The target is an HPt domain-containing protein from Bacteroidota.

Target sequence: MTPTSHHIDLTYLKNMSGENNELIIEMINIYKAQIPEFIEIMKKGVDDTDWEALASIAHKAKSSVAIMGISYLSEALKEMEVRAKAKTDLETIIMYVADFERICLQSIVELDEAVKNLK

Starting nanobody, numbered sequentially along the chain: QVQLAESGGGLVQPGGSLRLSCSASGGVFDILAYGWYRQAPGKQRELVASILNGPDADTNYADSVKGRFTISRDNVEKRVYLEMNNLKPEDTAVYYCNALTFPSDYWGQGTQVTVSS

In silico complex, binder last:
């Protein structure tokens, strides 16, 4: 059954782990634990117009979402990092932060469902 | 931080063999798995083979290369290899070494393999 909203793609993680479900679940749990902190840092960076914090968190979060196959966010965070380093276009960065929060929270629901199918 | 460097690409005739090598440096003790990926012109990058960096060294292969390609690693030298036998024109691509860590992945710059009659 295919979800109506689907952001994740576990192909990379399955490919690299040799379909080792224990390892896949461990990586998912690390991702889930990181997301609230990433959102908090992004929102504070926007509130403070902290270009360096925004660039740093965009770079870090890009890797995490890429491993979970969330291609839109991987591209959005790349664009966020570029703009933050250039200290420009805060309104677009605000949009990317809103997308990050929305999609990452949805991805956690998708990942929880995927974990059930791995057990 | 992990740095990956590929070598061993080149031009070979159909039916020939090549051995690709990838050296890993930096935070190599954090590596969970290595992979070889390839990208032909106009196509998406695809998995060729992967190997876990644990004691069991579990491997995974794309169907198109099973029985022809072998991934292996040398934990002492921090290298991963791709032994490619019975090469076909369809194997022509840029081959990339990949390493998975927590929470990052790393890629080499690629090495060209050309199989041409």
């Amino acid at each position: 059954m295919t979800p109506t909203s689907h952001h994740i793609d576990l192909t990379y993680l399955k490919n690299m782990s040799g379909e080792n479900n224990e390892l896949i679940i461990e990586m998912i749990n690390i991702y889930k634990a990181q997301i609230p902190e990433f959102i908090e840092i992004m929102k504070k960076g926007v509130d403070d117009t902290d270009w360096e914090a925004l660039a740093s968190i965009a770079h870090k979060a890009k890797s995490s979402v890429a491993i979970m196959g969330i291609s839109y966010l991987s591209e959005a965070l790349k664009e966020m990092e570029v703009r933050a380093k250039a200290k420009t276009d805060l309104e677009t960065i605000i949009m990317y932060v809103a997308d990050f929060e929305r999609i990452c929270l949805q991805s956690i629901v998708e990942l929880d469902e995927a974990v059930k199918n791995l057990k | 931080q992990v740095q990956l460097a590929e070598s061993g690409g080149g031009l070979v005739q159909p039916g020939g063999s090549l051995r690709l090598s990838c050296s890993a440096s930096g935070g190599v003790f954090d590596i969970l798995a290595y992979g070889w990926y390839r990208q032909a012109p106009g196509k998406q990058r695809e998995l060729v083979a992967s190997i876990l960096n644990g004691p069991d060294a579990d491997t995974n292969y794309a169907d198109s290369v099973k029985g022809r390609f072998t991934i292996s690693r040398d934990n002492v030298e921090k290298r991963v290899y791709l032994e490619m036998n019975n090469l076909k024109p369809e194997d022509t691509a840029v081959y990339y070494c990949n390493a998975l860590t927590f929470p990052s992945d790393y890629w080499g710059q690629g090495t060209q393999v050309t199989v041409s009659s």

Nothing here was measured: all structures and binding effects are computational predictions.

Carrying S104M, the binder is predicted to bind like the starting design. Ser104, in CDR3, only grazes the target's Ser63 and Ile67, while methionine lies against Ser63. A hydrophobic side chain probably gains little from so small and polar a partner, and the serine stays.

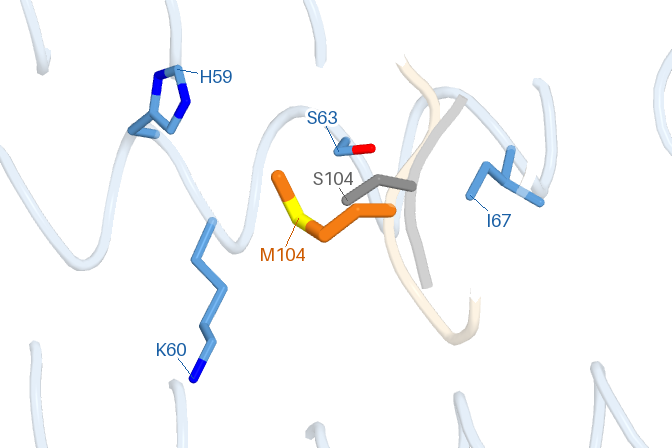
S104M, with the old side chain in gray, the new one in orange, and target residues including Ser63 and Ile67 in blue. Each close-up shows one of several predicted models, with close polar atoms joined by dashes; only those that persist from model to model count as bonds in the text.

The N98K variant, built from the starting design, is predicted to be much the weaker binder. Asn98 in CDR3 hydrogen-bonds to the target's Tyr12 and rests against both that ring and Met16. With lysine, no reliable binding arrangement emerges, perhaps because a long, charged side chain is hard to bury beside these largely nonpolar residues.

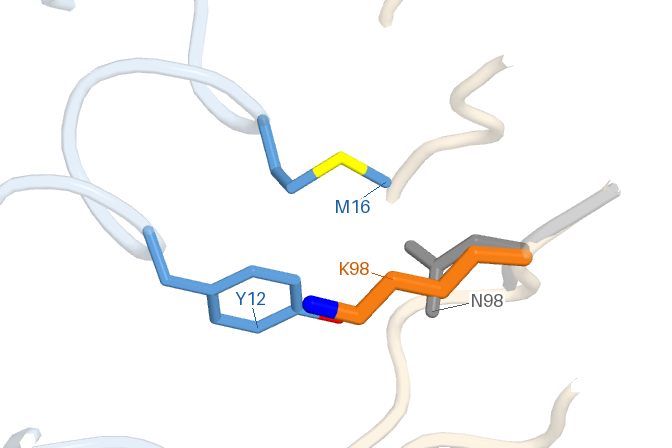
N98K overlaid on the earlier pose, beside target Tyr12 and Met16.

With A33L and A99P together, predicted binding goes down sharply. Ala33 in CDR1 sits against the target's Met16, and Ala99 in CDR3 just brushes its Tyr12. The variant cannot be placed on the target with confidence. Leucine might crowd Met16, or proline might distort the base of CDR3, but the two effects cannot be separated.

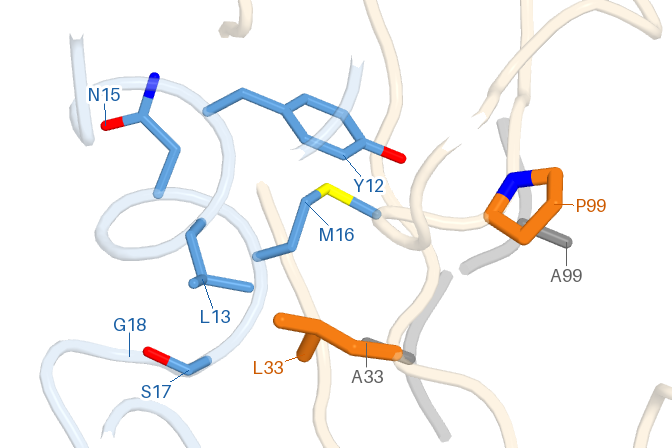
A33L and A99P overlaid on the earlier pose, near target Tyr12 and Met16.

In this binder, L52I does not appreciably alter predicted binding. Leucine and isoleucine at this CDR2 position both lean on the target's Ser17, so the contact seems indifferent to where the side chain branches. Leu52 is kept.

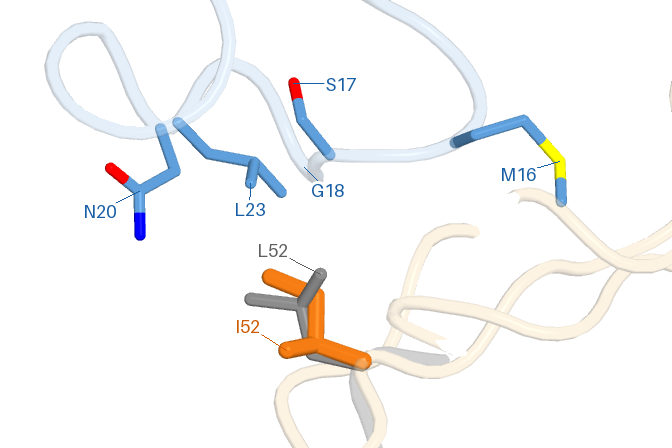
L52I with target Ser17 and its neighbors.

Carrying S50T, the binder is expected to bind worse than the starting design. Ser50 in CDR2 hydrogen-bonds to the backbone of target Asn15 and nestles against Met16. Threonine retains a hydroxyl, yet gives no dependable model of the complex. The extra methyl group may not fit where that hydrogen bond holds the two proteins close.

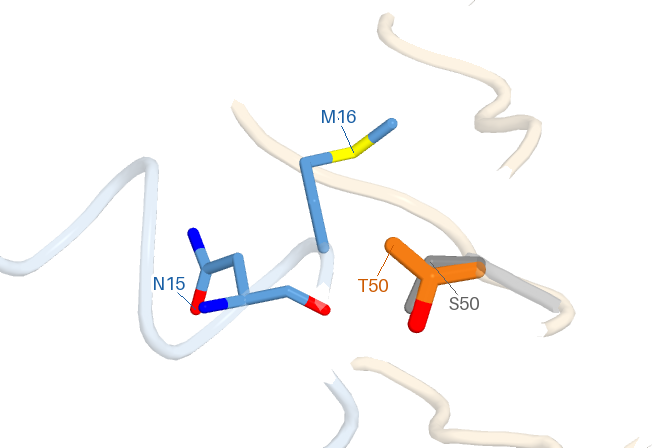
S50T overlaid on the earlier pose, beside target Asn15 and Met16.

The Y34M variant is computed to be neither stronger nor weaker than the starting design. Tyr34 in CDR1 makes only glancing contact with the target's Met16, and methionine does the same. The ring appears to add little to the interface, and the mutation is not taken forward.

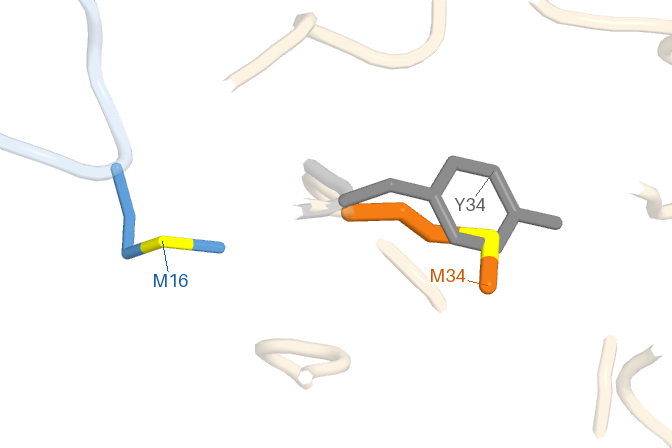
Y34M near target Met16.

With G35T, predicted binding stays put, although the binder shifts on the target. Gly35 in CDR1 lightly touches target Met16, whereas threonine finds no consistent partner. The binder's Ala33 loses Met16, and its framework Tyr37 loses both Tyr12 and Met16. In exchange, binder Leu32 reaches the target's Leu23 and Ile30, while binder Asp58 comes near the similarly charged target Glu22. Gains and losses seem to cancel, and glycine stays.

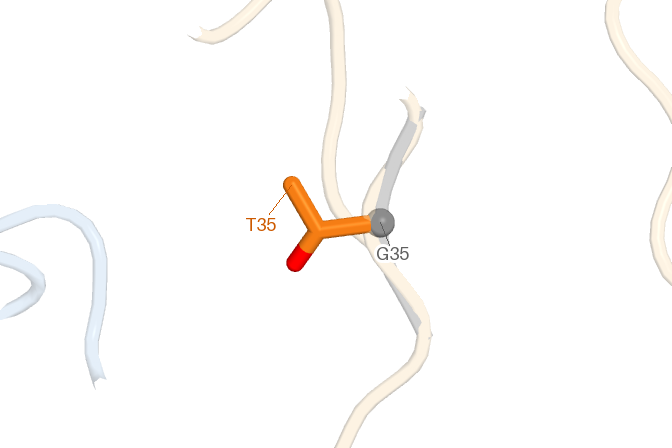
G35T, with the old binder superimposed on the new pose.

In this binder, S50I reduces predicted binding. Isoleucine has no hydroxyl to offer the backbone of target Asn15, and the binder's placement becomes uncertain. Since threonine also does worse, the likely lesson is that this spot beside target Met16 has little room for a beta-branched side chain.

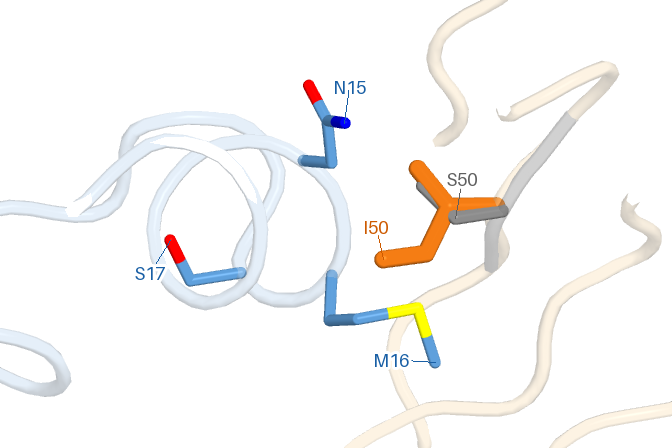
S50I overlaid on the earlier pose, with target Asn15, Met16 and Ser17.

Carrying Y34T, the binder is predicted to bind much like the starting design. The small, polar threonine skims the target's Met16 just as tyrosine does, again suggesting that the interface asks little of this side chain. The starting design remains the best so far.

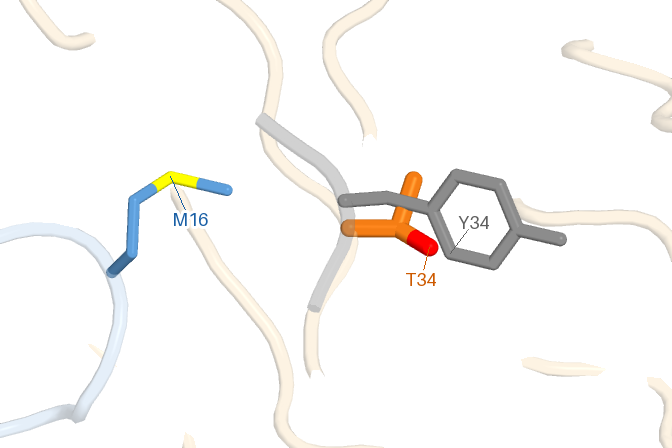
Y34T near target Met16.

The G35Y variant is modelled as a far weaker binder than the starting design. A large aromatic ring replaces a glycine already within reach of the target's Met16, and no convincing complex forms. Threonine here came with a shift of the binder; tyrosine is plausibly too large for any such adjustment.

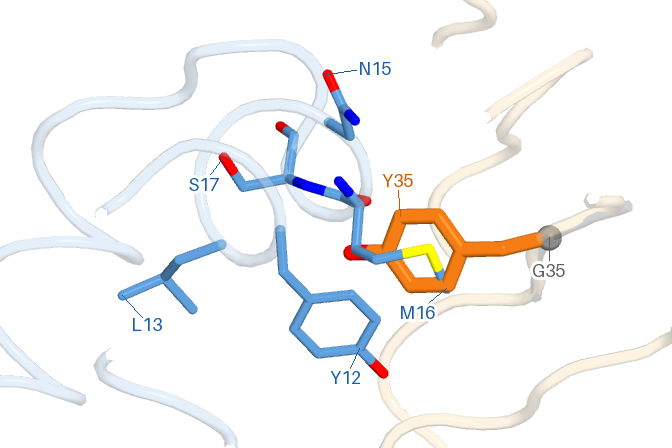
G35Y overlaid on the earlier pose, near target Tyr12, Asn15 and Met16.

With L52Y and S104P, predicted binding falls steeply. The binder's Leu52 had rested on target Ser17, and its Ser104 had grazed Ser63 and Ile67, but the variant has no well-defined position. Tyrosine could be too bulky where isoleucine fits, or proline could bend CDR3 unfavorably. Neither can be singled out.

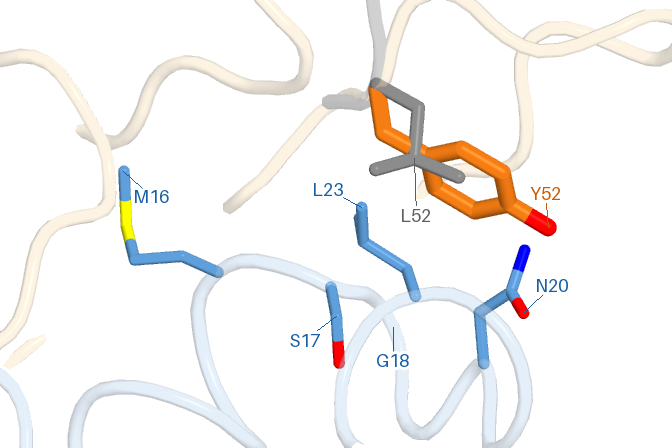
L52Y overlaid on the earlier pose, near target Ser17, Asn20 and Leu23.

In this binder, F102I with D105E boosts predicted binding. Both lie in CDR3. Ile102 keeps the phenylalanine's hydrophobic contacts with target Met27 and Ile30, so a ring seems unnecessary there. Glu105 still lies against target Tyr12, as aspartate did, but also reaches Ile67 and makes a backbone hydrogen bond to Ser63. Between them, the binder's Pro103 now meets target Gln34. The loop appears better seated across the helices, though the credit belongs to the pair. This becomes the best design so far.

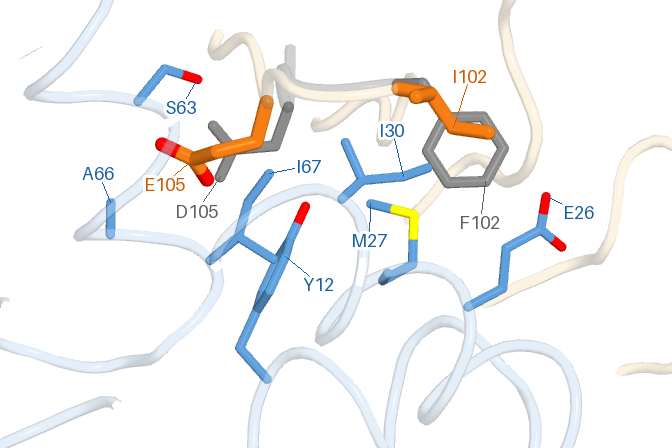
F102I and D105E with target Tyr12, Met27, Ile30, Ser63 and Ile67.

Carrying Y34W and E105T, the binder is predicted to bind better than the best design so far. Trp34, like the tyrosine, hardly engages target Met16. Thr105 preserves the contacts with target Tyr12 and Ile67 and the backbone hydrogen bond to Ser63, and adds a hydrogen bond to Tyr12. A compact, neutral residue with both a methyl and a hydroxyl should suit this mixed surface. That makes threonine the more plausible contributor, but its effect is not isolated. Both mutations are carried forward.

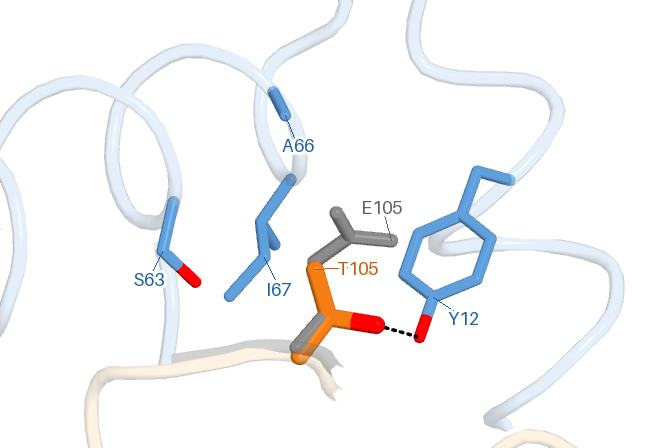
E105T with target Tyr12, Ser63, Ala66 and Ile67.

The variant with N98E and T105M, built from the best design so far, is predicted to be much weaker. Glu98 keeps the asparagine's hydrogen bond and packing with target Tyr12. Met105 covers the target's Tyr12, Ala66 and Ile67 but gives up the hydrogen bonds to Tyr12 and Ser63. Elsewhere, binder Tyr37 leaves Tyr12, and binder Ser50 switches its hydrogen bond from the backbone of Asn15 to that of Met16. New contacts from binder Leu32 to target Leu23 and binder Leu52 to target Asn20 do not compensate. The lost hydrogen bonds, a partly buried charge at position 98, or both could be responsible.

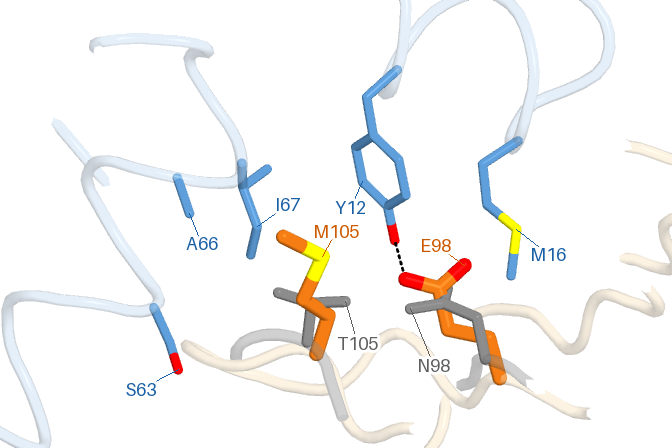
T105M and N98E with target Tyr12, Met16, Ser63, Ala66 and Ile67.

With A99I, predicted binding holds steady. Isoleucine makes no more contact with the target's Tyr12 than alanine does, suggesting that its bulk points away from the interface. The binder's Leu32 picks up target Met27 without evident benefit, and Ala99 is retained.

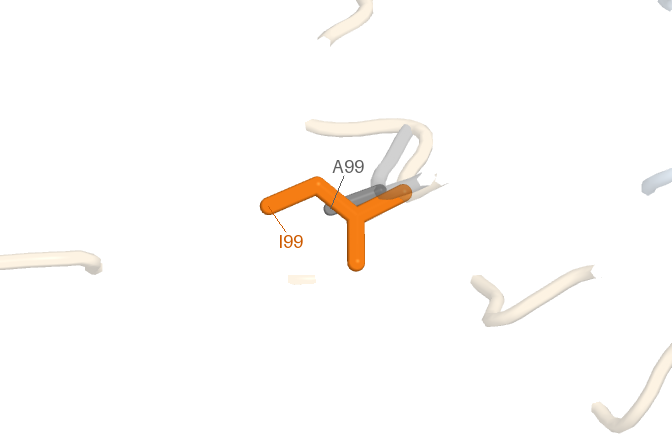
A99I in the binder.

In this binder, N98M with T105I greatly reduces predicted binding. Asn98 and Thr105 both hydrogen-bond to the target's Tyr12, and with their nonpolar replacements the complex cannot be modelled reliably. The tyrosine's hydroxyl may be left without a partner, although either mutation could account for most of the loss.

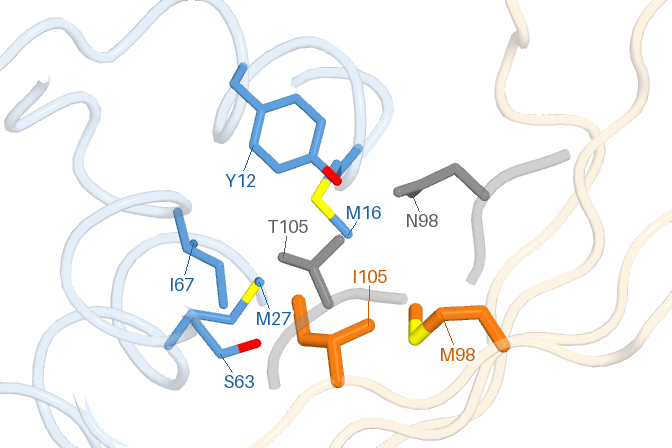
T105I and N98M with target Tyr12, Met16, Ser63 and Ile67.

Carrying G35S and L100Y, the binder is expected to bind far worse than the best design so far. Leu100 in CDR3 sits among the target's Tyr12, Met16 and Ile67, with binder Gly35 at the edge of Met16. The variant finds no trustworthy fit. Both mutations add volume and a hydroxyl around a hydrophobic patch, so either might disrupt it.

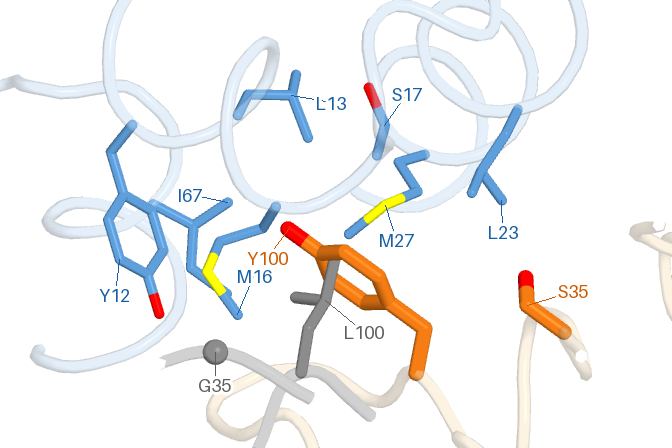
L100Y and G35S with target Tyr12, Met16, Met27 and Ile67.

The variant with A33L and W34Y is computed to be far weaker than the best design so far. The binder's Ala33 had pressed on target Met16, which Trp34 only skirted; now the binding mode is unresolved. Tyr34 was compatible with earlier complexes, while both variants containing Leu33 fare badly. Suspicion therefore falls on crowding by the leucine, though it is never tested alone.

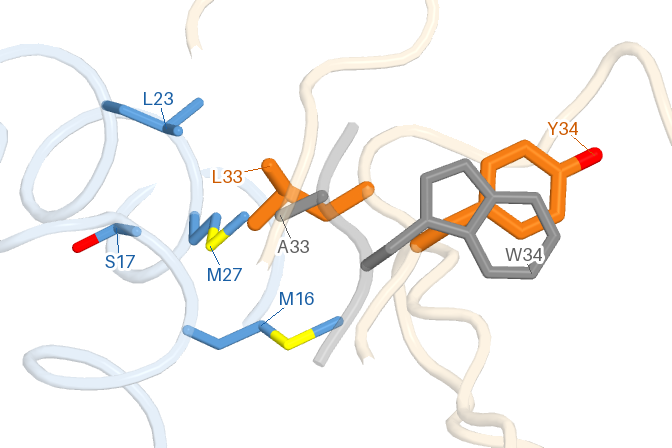
A33L and W34Y with target Met16, Ser17, Leu23 and Met27.

With P103S, predicted binding goes up. Pro103 in CDR3 rests on the target's Gln34, whereas serine only brushes Gln34, Ser63, Ser64 and Ile67. The gains appear at its neighbors: binder Leu100 now contacts target Met27, and binder Ile102 reaches target Glu26. Releasing the proline's backbone constraint may let these hydrophobic side chains settle more closely. The mutation is kept.

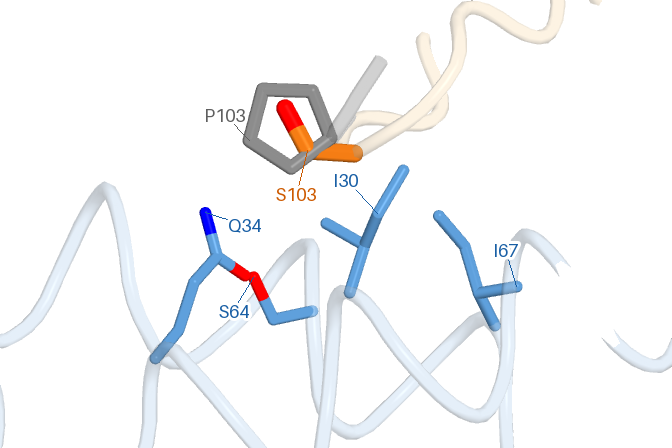
P103S with target Ile30, Gln34, Ser64 and Ile67.

That variant is the best design overall. It differs from the start by Y34W, F102I, P103S and D105T, and is predicted to bind far better, with a confidently modelled interface.

Final sequence: QVQLAESGGGLVQPGGSLRLSCSASGGVFDILAWGWYRQAPGKQRELVASILNGPDADTNYADSVKGRFTISRDNVEKRVYLEMNNLKPEDTAVYYCNALTISSTYWGQGTQVTVSS

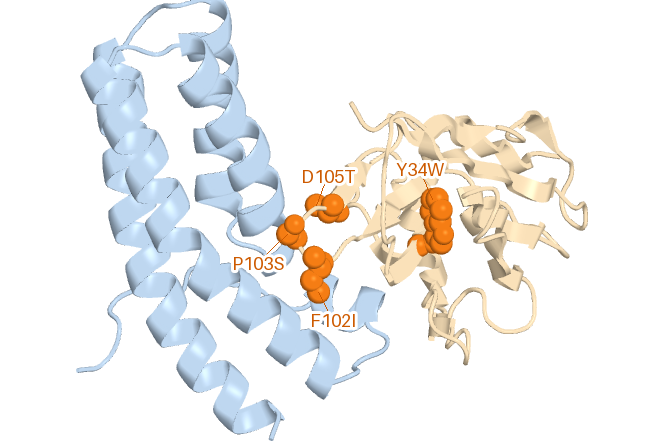
The final complex, with the target in pale blue, the binder in pale orange, and the side chains that differ from the start as orange spheres.

The predictions favor a binder that closely surrounds the target's Tyr12, Asn15 and Met16. Around Met16 they favor small binder residues: Ala33, Gly35 and Ser50, the last also hydrogen-bonding to the backbone of Asn15. The binder's framework completes this patch, with Tyr37 against Tyr12 and Met16, Leu47 against Asn15, and Asn60 bonded to the Asn15 backbone. Target Tyr12 appears best served by compact, neutral hydrogen-bonding partners, here Asn98 and Thr105.

They also favor aliphatic side chains in the binder: Leu100 among the target's Tyr12, Met16, Met27 and Ile67, Ile102 against its Glu26 and Ile30, and leucine or isoleucine at 52 against its Ser17. Serine is preferred to proline at binder position 103, while 34, 99 and 104 tolerate some substitution. The clearest things to avoid are beta-branching at 50, a large ring at 35 and lysine at 98. On the evidence of paired mutations only, the predictions also caution against leucine at 33, tyrosine at 52 or 100, proline at 99 or 104, glutamate or methionine at 98, and purely hydrophobic side chains at 105.